Lab notes: fitting a minibinder to a greasy, charge-rimmed site on an ArsR family regulator

The target is an ArsR family transcriptional regulator from the TACK group, and the chemical problem is a mixed surface. Helices and loops of the target offer aromatic and aliphatic side chains (Trp6, Tyr8, Trp101, Phe125, Tyr128, Leu135, Ile149) beside charged ones (Lys16, Arg19, Lys138, Glu152, Glu153, Arg156). A binder has to bury grease against the first group and match charges with the second. Every structure and every binding outcome here comes from computation; nothing has been measured.

Target sequence: MELRYWPYVIPLPMRKENRLRFLLKVFGSDVAVGILELTPLEGKIAQKELIEKLPYSNKTIINHLNSLVSMGVLRESMEKVVRCGRHVWVKYYSLSEIGRWIALLIGPKEPVERKLLERVVRESFRLYVKSLLELCEKYELHIDLLLSIVDEELKRLRSSG

Starting binder: GKLTKEERRERRRERRKELKKRVVQMLRIRVRGFLSVIESFRNSKNPREAAIEFFKALREVFGMEDKADMMYEAILEEDDQ

The binder, an 81-residue minibinder, meets the site with two helices. In the starting model, its first helix lays Leu27 against target Leu135, Cys136 and Ile149, while Arg28 and Arg32 form salt bridges with target Glu153. Its second helix places Asp66 and Asp69 near target Arg19 and Lys138. This is the first template, and each variant below is compared with the template current at that point.

Logged: Val31Ile, Phe54Tyr, Phe55Ile and Phe62Met. Predicted affinity for the target is maintained, so the template stays as it is. On the first helix, Ile31 keeps Val31's contacts with target Ile149, Val150 and Glu153 and adds Leu146. On the second, Tyr54 leaves target Trp6 for Tyr8, Val9, Ile10 and Leu23, but Ile55 loses Phe27 and Met62 loses its packing on Leu12 and Leu23. The pose also shifts. Gains and losses may simply offset each other.

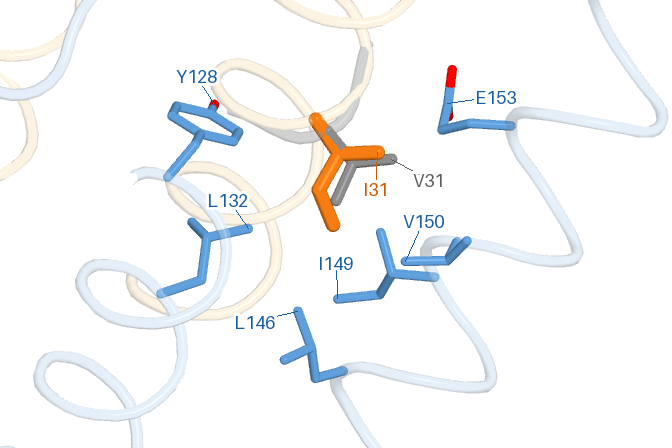
Close-up of Val31Ile, with the old side chain gray, the new one orange, and target residues including Tyr128, Leu146, Ile149 and Glu153 blue. Only one of the repeated predictions is pictured each time, with dashes for its possible hydrogen bonds; the discussion ignores those that don't recur across predictions.

Carrying Phe41Leu and Phe55Ile, the binder is predicted to form a stronger interaction with the target than the template does. Both edits are carried forward. Phe41, on the first helix, packs on target Trp101, Leu104 and Leu117; in this model Leu41 only grazes Val121. Ile55 again has no lasting contact. The direct contacts therefore do not explain the gain, though the pose shifts and new ones form elsewhere: Phe54 with target Tyr8, Asp66 with Lys16, Ala68 with Tyr139.

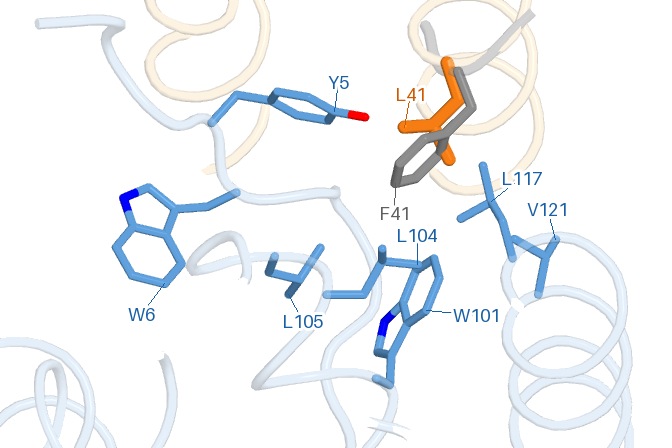
Close-up of Phe41Leu near target residues Trp6, Trp101, Leu104, Leu105, Leu117 and Val121.

Following Ser36Asp, Arg42Leu, Phe54Tyr and Tyr72Phe, this binder is predicted to bind the target more tightly, and all four edits join the template. Leu42, where Arg42 had no steady contact, packs on target Leu117, and its backbone hydrogen-bonds to Arg114. Asp36 lies only lightly against Arg156 and Leu157. Tyr54 keeps Tyr8 and Val9 but gives up Trp6, Pro7 and Ile10. On the second helix, Phe72 loses Tyr72's hydrogen bonds to Glu140 and the backbone of Lys138, yet still packs on Tyr139 and Glu140. Binder Arg16 now pairs with target Glu140. The added greasy contact at 42 plausibly helps, but the four edits cannot be separated.

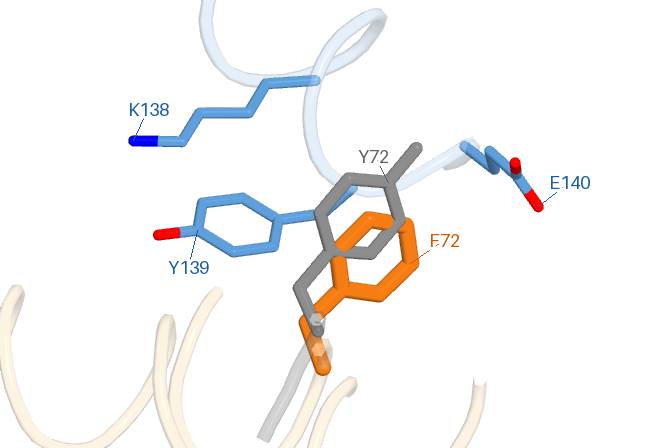
Close-up of Tyr72Phe beside target residues Lys138, Tyr139 and Glu140.

Logged: Leu27Arg, alone. Predicted affinity for the target is far worse, and the template is kept. Leu27 sits mid-interface on the first helix, packed on target Leu135, Cys136, Leu145 and Ile149. With Arg27 the model settles on no reliable placement, so there are no new contacts to read. The likely reason is a charge pushed into a greasy pocket that offers it no partner.

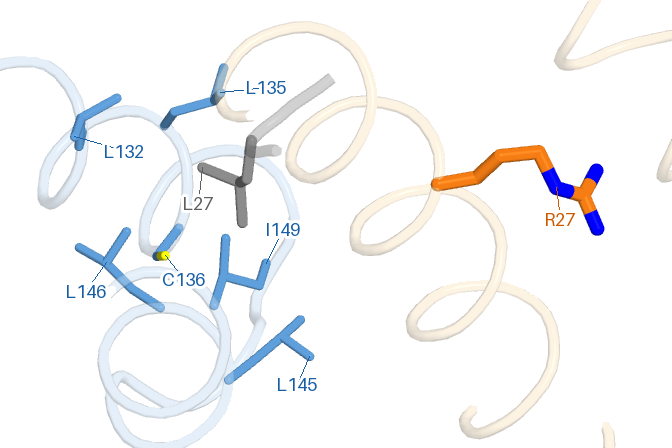
Close-up of Leu27Arg, laid onto the earlier design's pose, near target residues Leu132, Leu135, Cys136, Leu145 and Ile149.

Carrying Arg30Leu and Phe62Met, the binder is predicted to hold the target more strongly than the template does, and both edits are carried forward. Arg30, on the first helix, packs on target Leu132; Leu30 keeps that contact and adds Pro7 and Tyr8. The backbone hydrogen bond from position 30 to Tyr128 is unchanged. Met62, on the second helix, loses Phe62's contact with Leu12. Leucine probably suits this apolar patch better than a charged side chain, though Met62 arrives with it.

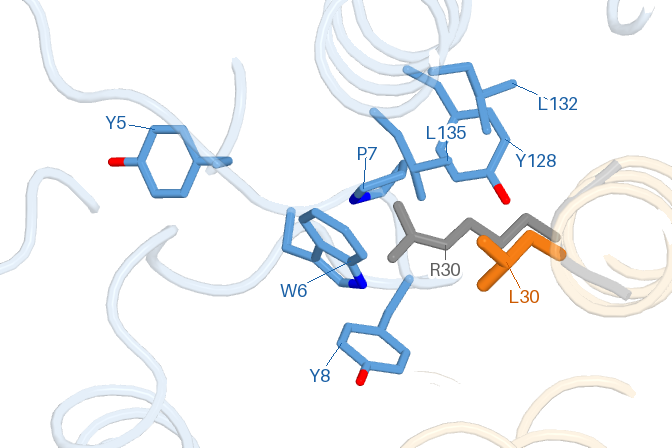
Close-up of Arg30Leu near target residues Trp6, Pro7, Tyr8, Tyr128, Leu132 and Leu135.

Following Leu41Phe and Ala68Met, this binder is predicted to bind the target far less tightly. The template stands. Leu41 by now packs on target Trp101, Leu104 and Leu117; Phe41 keeps the first two and swaps Leu117 for Leu105. Met68 still rests on Tyr139, as Ala68 does. The salt bridge between binder Arg16 and target Glu140 disappears. Greasy contact survives at both sites, so the extra bulk may be what fits poorly, at one position or both.

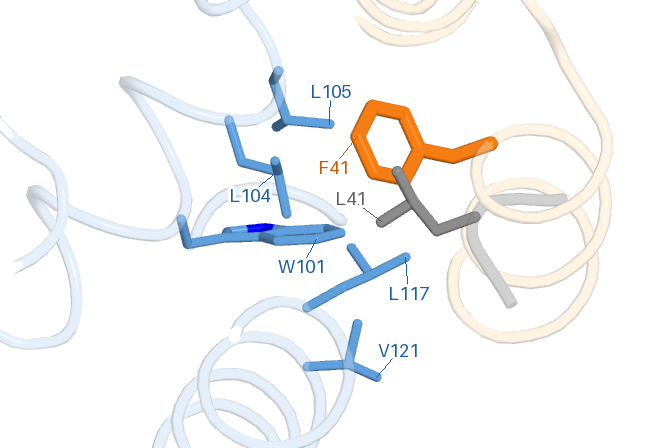
Close-up of Leu41Phe near target residues Trp101, Leu104, Leu105, Leu117 and Val121.

Logged: Arg32Lys, Phe34Ser, Leu35Gly and Ala68Leu. Predicted affinity for the target is far worse, and nothing is carried forward. In the template, Arg32 pairs with target Glu153 despite lying close to the like-charged Arg156, Phe34 packs on Trp101, Ser124, Phe125 and Tyr128, Leu35 covers Glu153 and Leu154, and Ala68 touches Tyr139. The variant yields no trustworthy pose. Ser34 and Gly35 strip away much of the greasy surface, a probable contributor, but the four edits stay entangled.

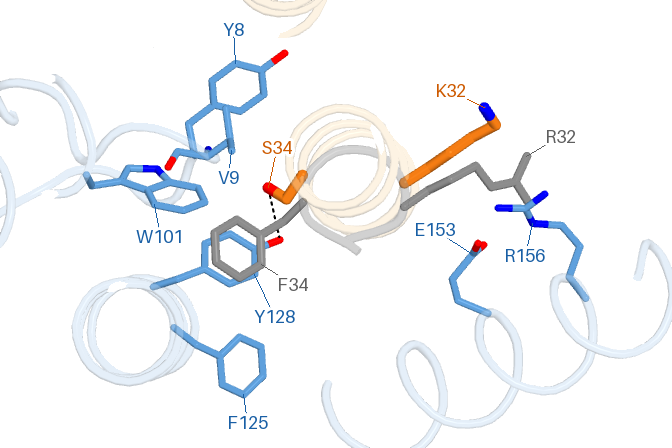
Close-up of Phe34Ser and Arg32Lys near target residues Trp101, Phe125, Tyr128, Glu153 and Arg156.

Carrying Leu19Met, Val24Leu, Leu30Ile and Arg32Trp, the binder is predicted to form a far weaker interaction with the target than the template does, which remains in place. All four positions lie on the first helix: Leu19 on target Tyr139, Val24 on Leu145, Leu30 on Pro7, Tyr8 and Leu132, and Arg32 paired with Glu153. No dependable pose emerges. Trp32 cannot replace the salt bridge, which may matter; the other three edits exchange one apolar side chain for another, and their shares are unknown.

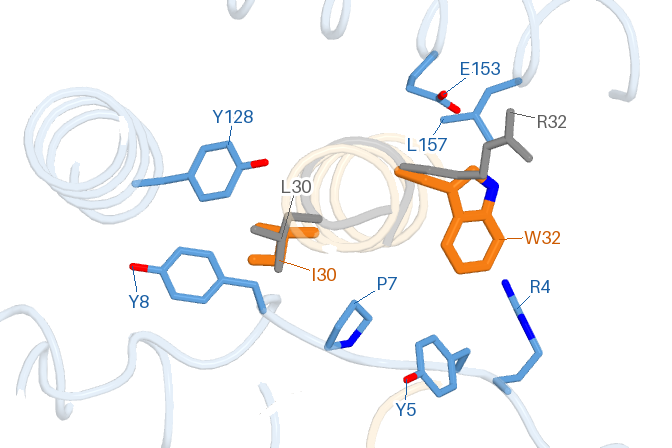
Close-up of Leu30Ile and Arg32Trp near target residues Pro7, Tyr8, Tyr128, Glu153 and Leu157.

Following Glu65Ile and Ala68Gly, this binder is predicted to bind the target far less tightly, so the template is unchanged. Glu65, on the second helix, hydrogen-bonds to target Trp6 and forms salt bridges with Arg19 and Lys138. Ile65 merely brushes Arg19 and Tyr139, and Gly68 has only a faint touch on Tyr139. New contacts from Val37, Met62 and Asp66 do not make up for this. An uncharged side chain facing two basic residues is a likely part of the cost, with Gly68 a possible second part.

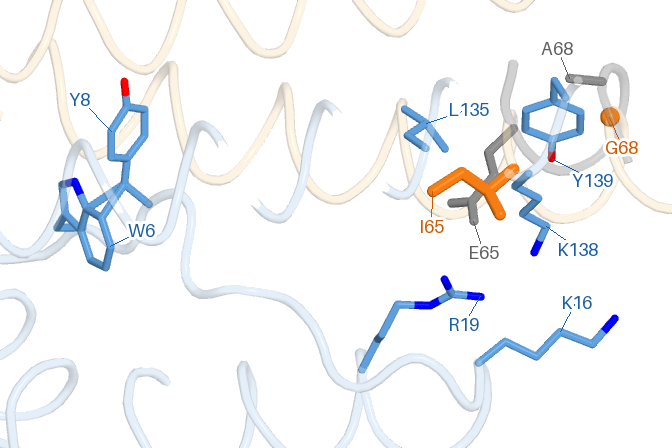
Close-up of Glu65Ile and Ala68Gly near target residues Trp6, Lys16, Arg19, Lys138 and Tyr139.

Logged: Val24Ala, alone. Predicted affinity for the target is maintained, and the template keeps Val24. This first-helix residue packs on target Leu145, and the smaller Ala24 does too. Leu27 also gains Leu132 and Leu146, and Met62 gains Arg19. The site seems to tolerate a smaller apolar side chain.

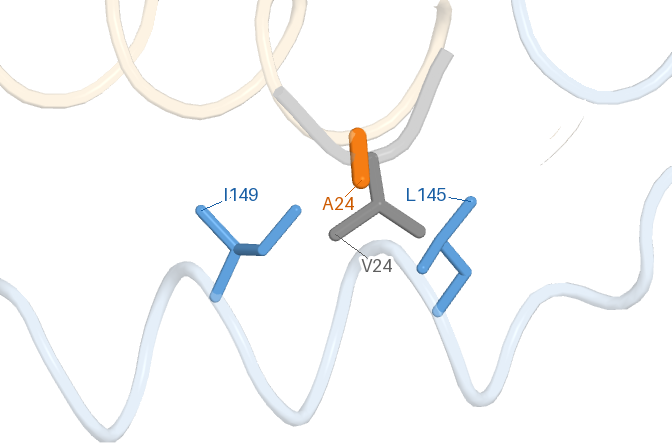
Close-up of Val24Ala near target residues Leu145 and Ile149.

Carrying Lys20Phe, the binder is predicted to form a weaker interaction with the target than the template does, and the edit is dropped. Lys20 packs on target Leu141 and Leu145 from the first helix, and Phe20 touches the same pair. The local contacts do not account for the loss; the only other change seen is that Leu30 no longer packs on Leu132.

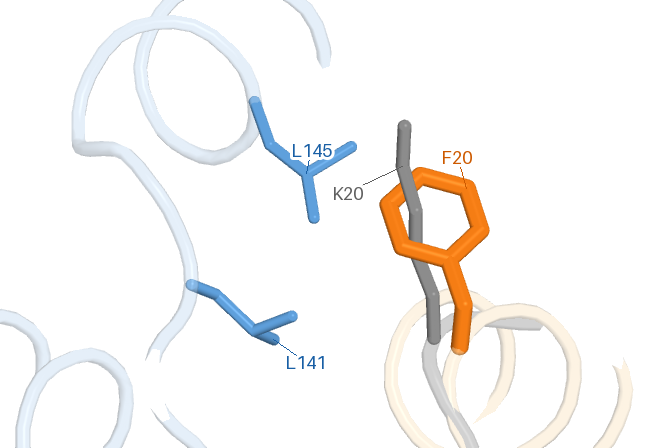
Close-up of Lys20Phe near target residues Leu141 and Leu145.

Following Leu30Phe and Phe34Val, this binder is predicted to bind the target less tightly. The template holds. Phe30 keeps Pro7, Tyr8 and the backbone hydrogen bond to Tyr128, and trades target Leu132 for Trp6 and Leu135. Val34 retains only Tyr128, losing Trp101, Ser124 and Phe125. The smaller, non-aromatic side chain at 34 probably leaves the target's aromatic cluster less well covered, although Phe30 may contribute.

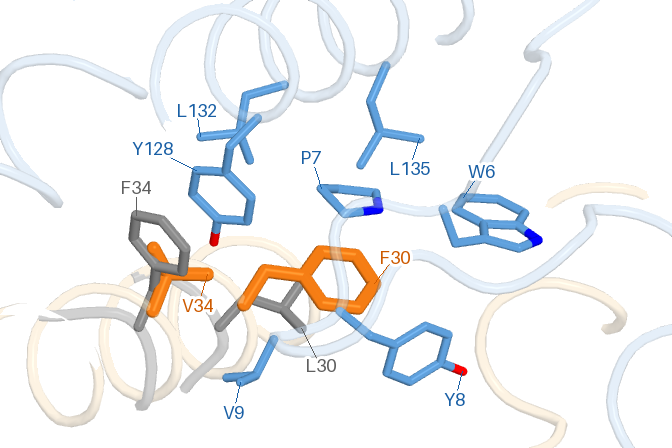
Close-up of Leu30Phe and Phe34Val near target residues Trp6, Pro7, Tyr8, Tyr128, Leu132 and Leu135.

Logged: Leu35Tyr and Leu58Ile. Predicted affinity for the target is far worse, and neither edit is kept. Tyr35, on the first helix, moves from target Glu153 and Leu154 to Leu157. Ile58, on the second, keeps Tyr8 and even adds Leu12 and Leu23. Elsewhere, Leu30 loses Leu132, Phe34 loses Ser124, and Asp36 loses a salt bridge with Arg156. The larger, more polar Tyr35 may disturb its surroundings, but this pair cannot be untangled.

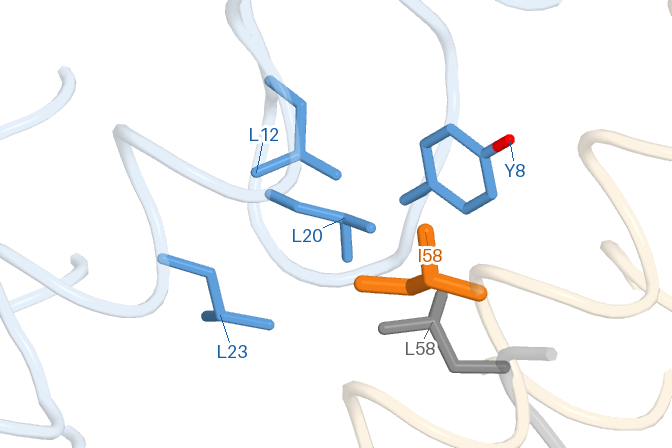
Close-up of Leu58Ile near target residues Tyr8, Leu12, Leu20 and Leu23.

Carrying Leu27Arg, tried again now that the template has Leu30 and Met62, the binder is predicted to form a far weaker interaction with the target than the template does. The template keeps Leu27, here packed on target Cys136 and Ile149. Once more Arg27 gives no pose worth reading. The same inference applies: a buried charge without a partner.

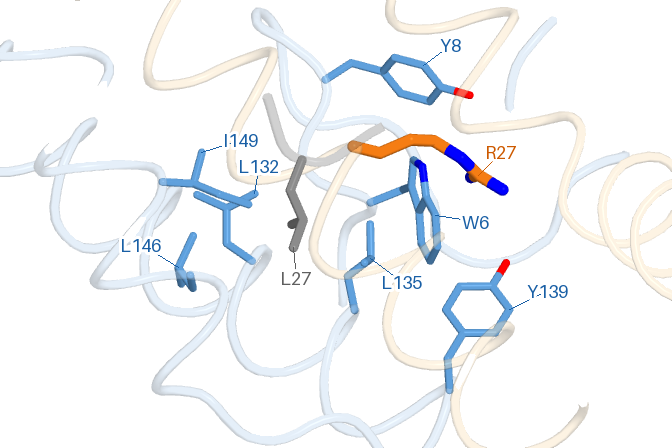
Close-up of Leu27Arg, laid onto the earlier design's pose, near target residues Leu132, Leu135, Tyr139, Leu146 and Ile149.

Following Arg16Gln, Leu30Ser, Arg32Glu and Val37Leu, this binder is predicted to bind the target far less tightly, and the template is retained. All four lie on the first helix. Arg16 pairs with target Glu140, Leu30 packs on Pro7, Tyr8 and Leu132, Arg32 pairs with Glu153, and Val37 packs on Val9 and Trp101. The model finds no convincing arrangement for the variant. Glu32 would set negative against negative at Glu153, a plausible factor among four.

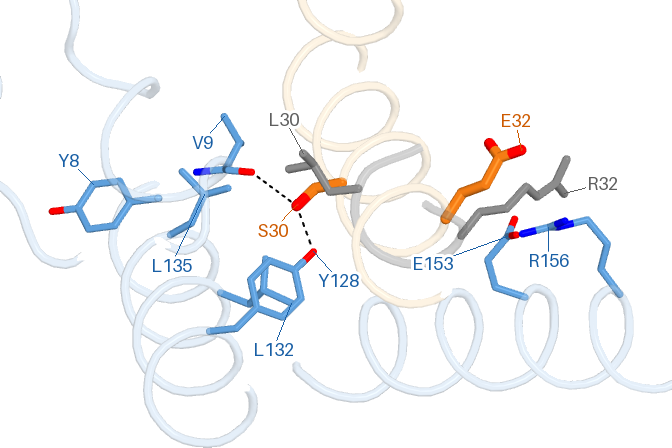
Close-up of Leu30Ser and Arg32Glu near target residues Tyr8, Tyr128, Leu132, Glu153 and Arg156.

Logged: Arg22Val, alone. Predicted affinity for the target is improved, and the edit enters the template. Neither Arg22 nor Val22, on the first helix, has a steady target contact. Val37 gains target Leu105 and Met62 gains Arg19, but both contacts also appear in the much weaker Glu65Ile and Ala68Gly variant, so they are thin evidence. The cause remains open.

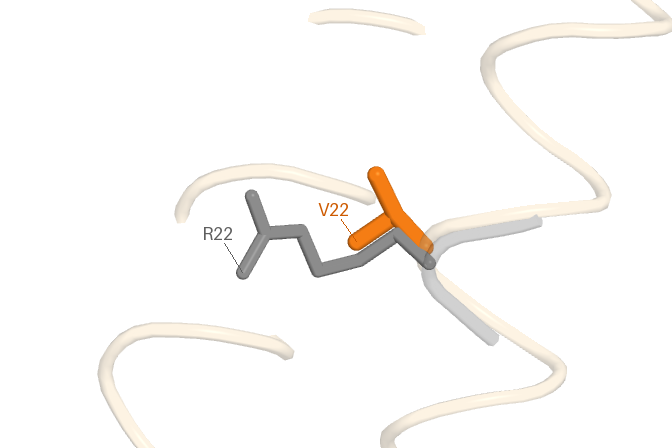
Close-up of Arg22Val, where no target residue is close enough to be drawn.

This last template is the overall best, and is predicted to bind far more tightly than the starting design. It carries Arg22Val, Arg30Leu, Ser36Asp, Phe41Leu, Arg42Leu, Phe54Tyr, Phe55Ile, Phe62Met and Tyr72Phe.

Final binder: GKLTKEERRERRRERRKELKKVVVQMLRILVRGFLDVIESLLNSKNPREAAIEYIKALREVMGMEDKADMMFEAILEEDDQ

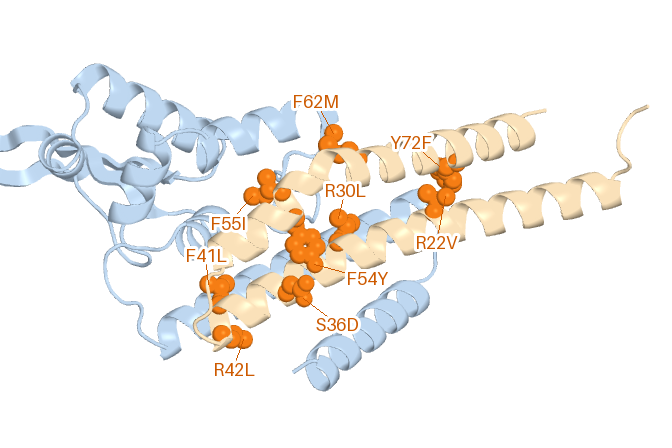
The whole final complex, with the target pale blue, the binder pale orange, and side chains that differ from the start shown as orange spheres.

What the predictions favor is a greasy first helix with charges at its margins. Position 27 gives the clearest lesson: keep leucine against target Leu135 and Ile149, and avoid arginine, which fails alone in two templates. At 30, leucine is the best side chain tried, ahead of arginine, isoleucine, phenylalanine and serine, though always with other edits alongside. Leucine at 41 is likewise favored over phenylalanine, and an aromatic at 34 suits target Trp101, Phe125 and Tyr128, both with the same caution. Position 24 accepts valine or alanine equally, while Lys20 is better left than changed to phenylalanine.

For charge, the favored pattern is basic Arg16, Arg28 and Arg32 facing target Glu140, Glu152 and Glu153, with acidic Glu65, Asp66 and Asp69 facing Lys16, Arg19 and Lys138. Changes at 16, 32 and 65 appear only in weaker variants, never alone. Ala68, beside target Tyr139, is best left in place, since glycine, leucine and methionine all occur in much weaker combinations. Finally, Arg22Val is a reminder that a residue without target contacts can still shift the prediction, for reasons the model does not show.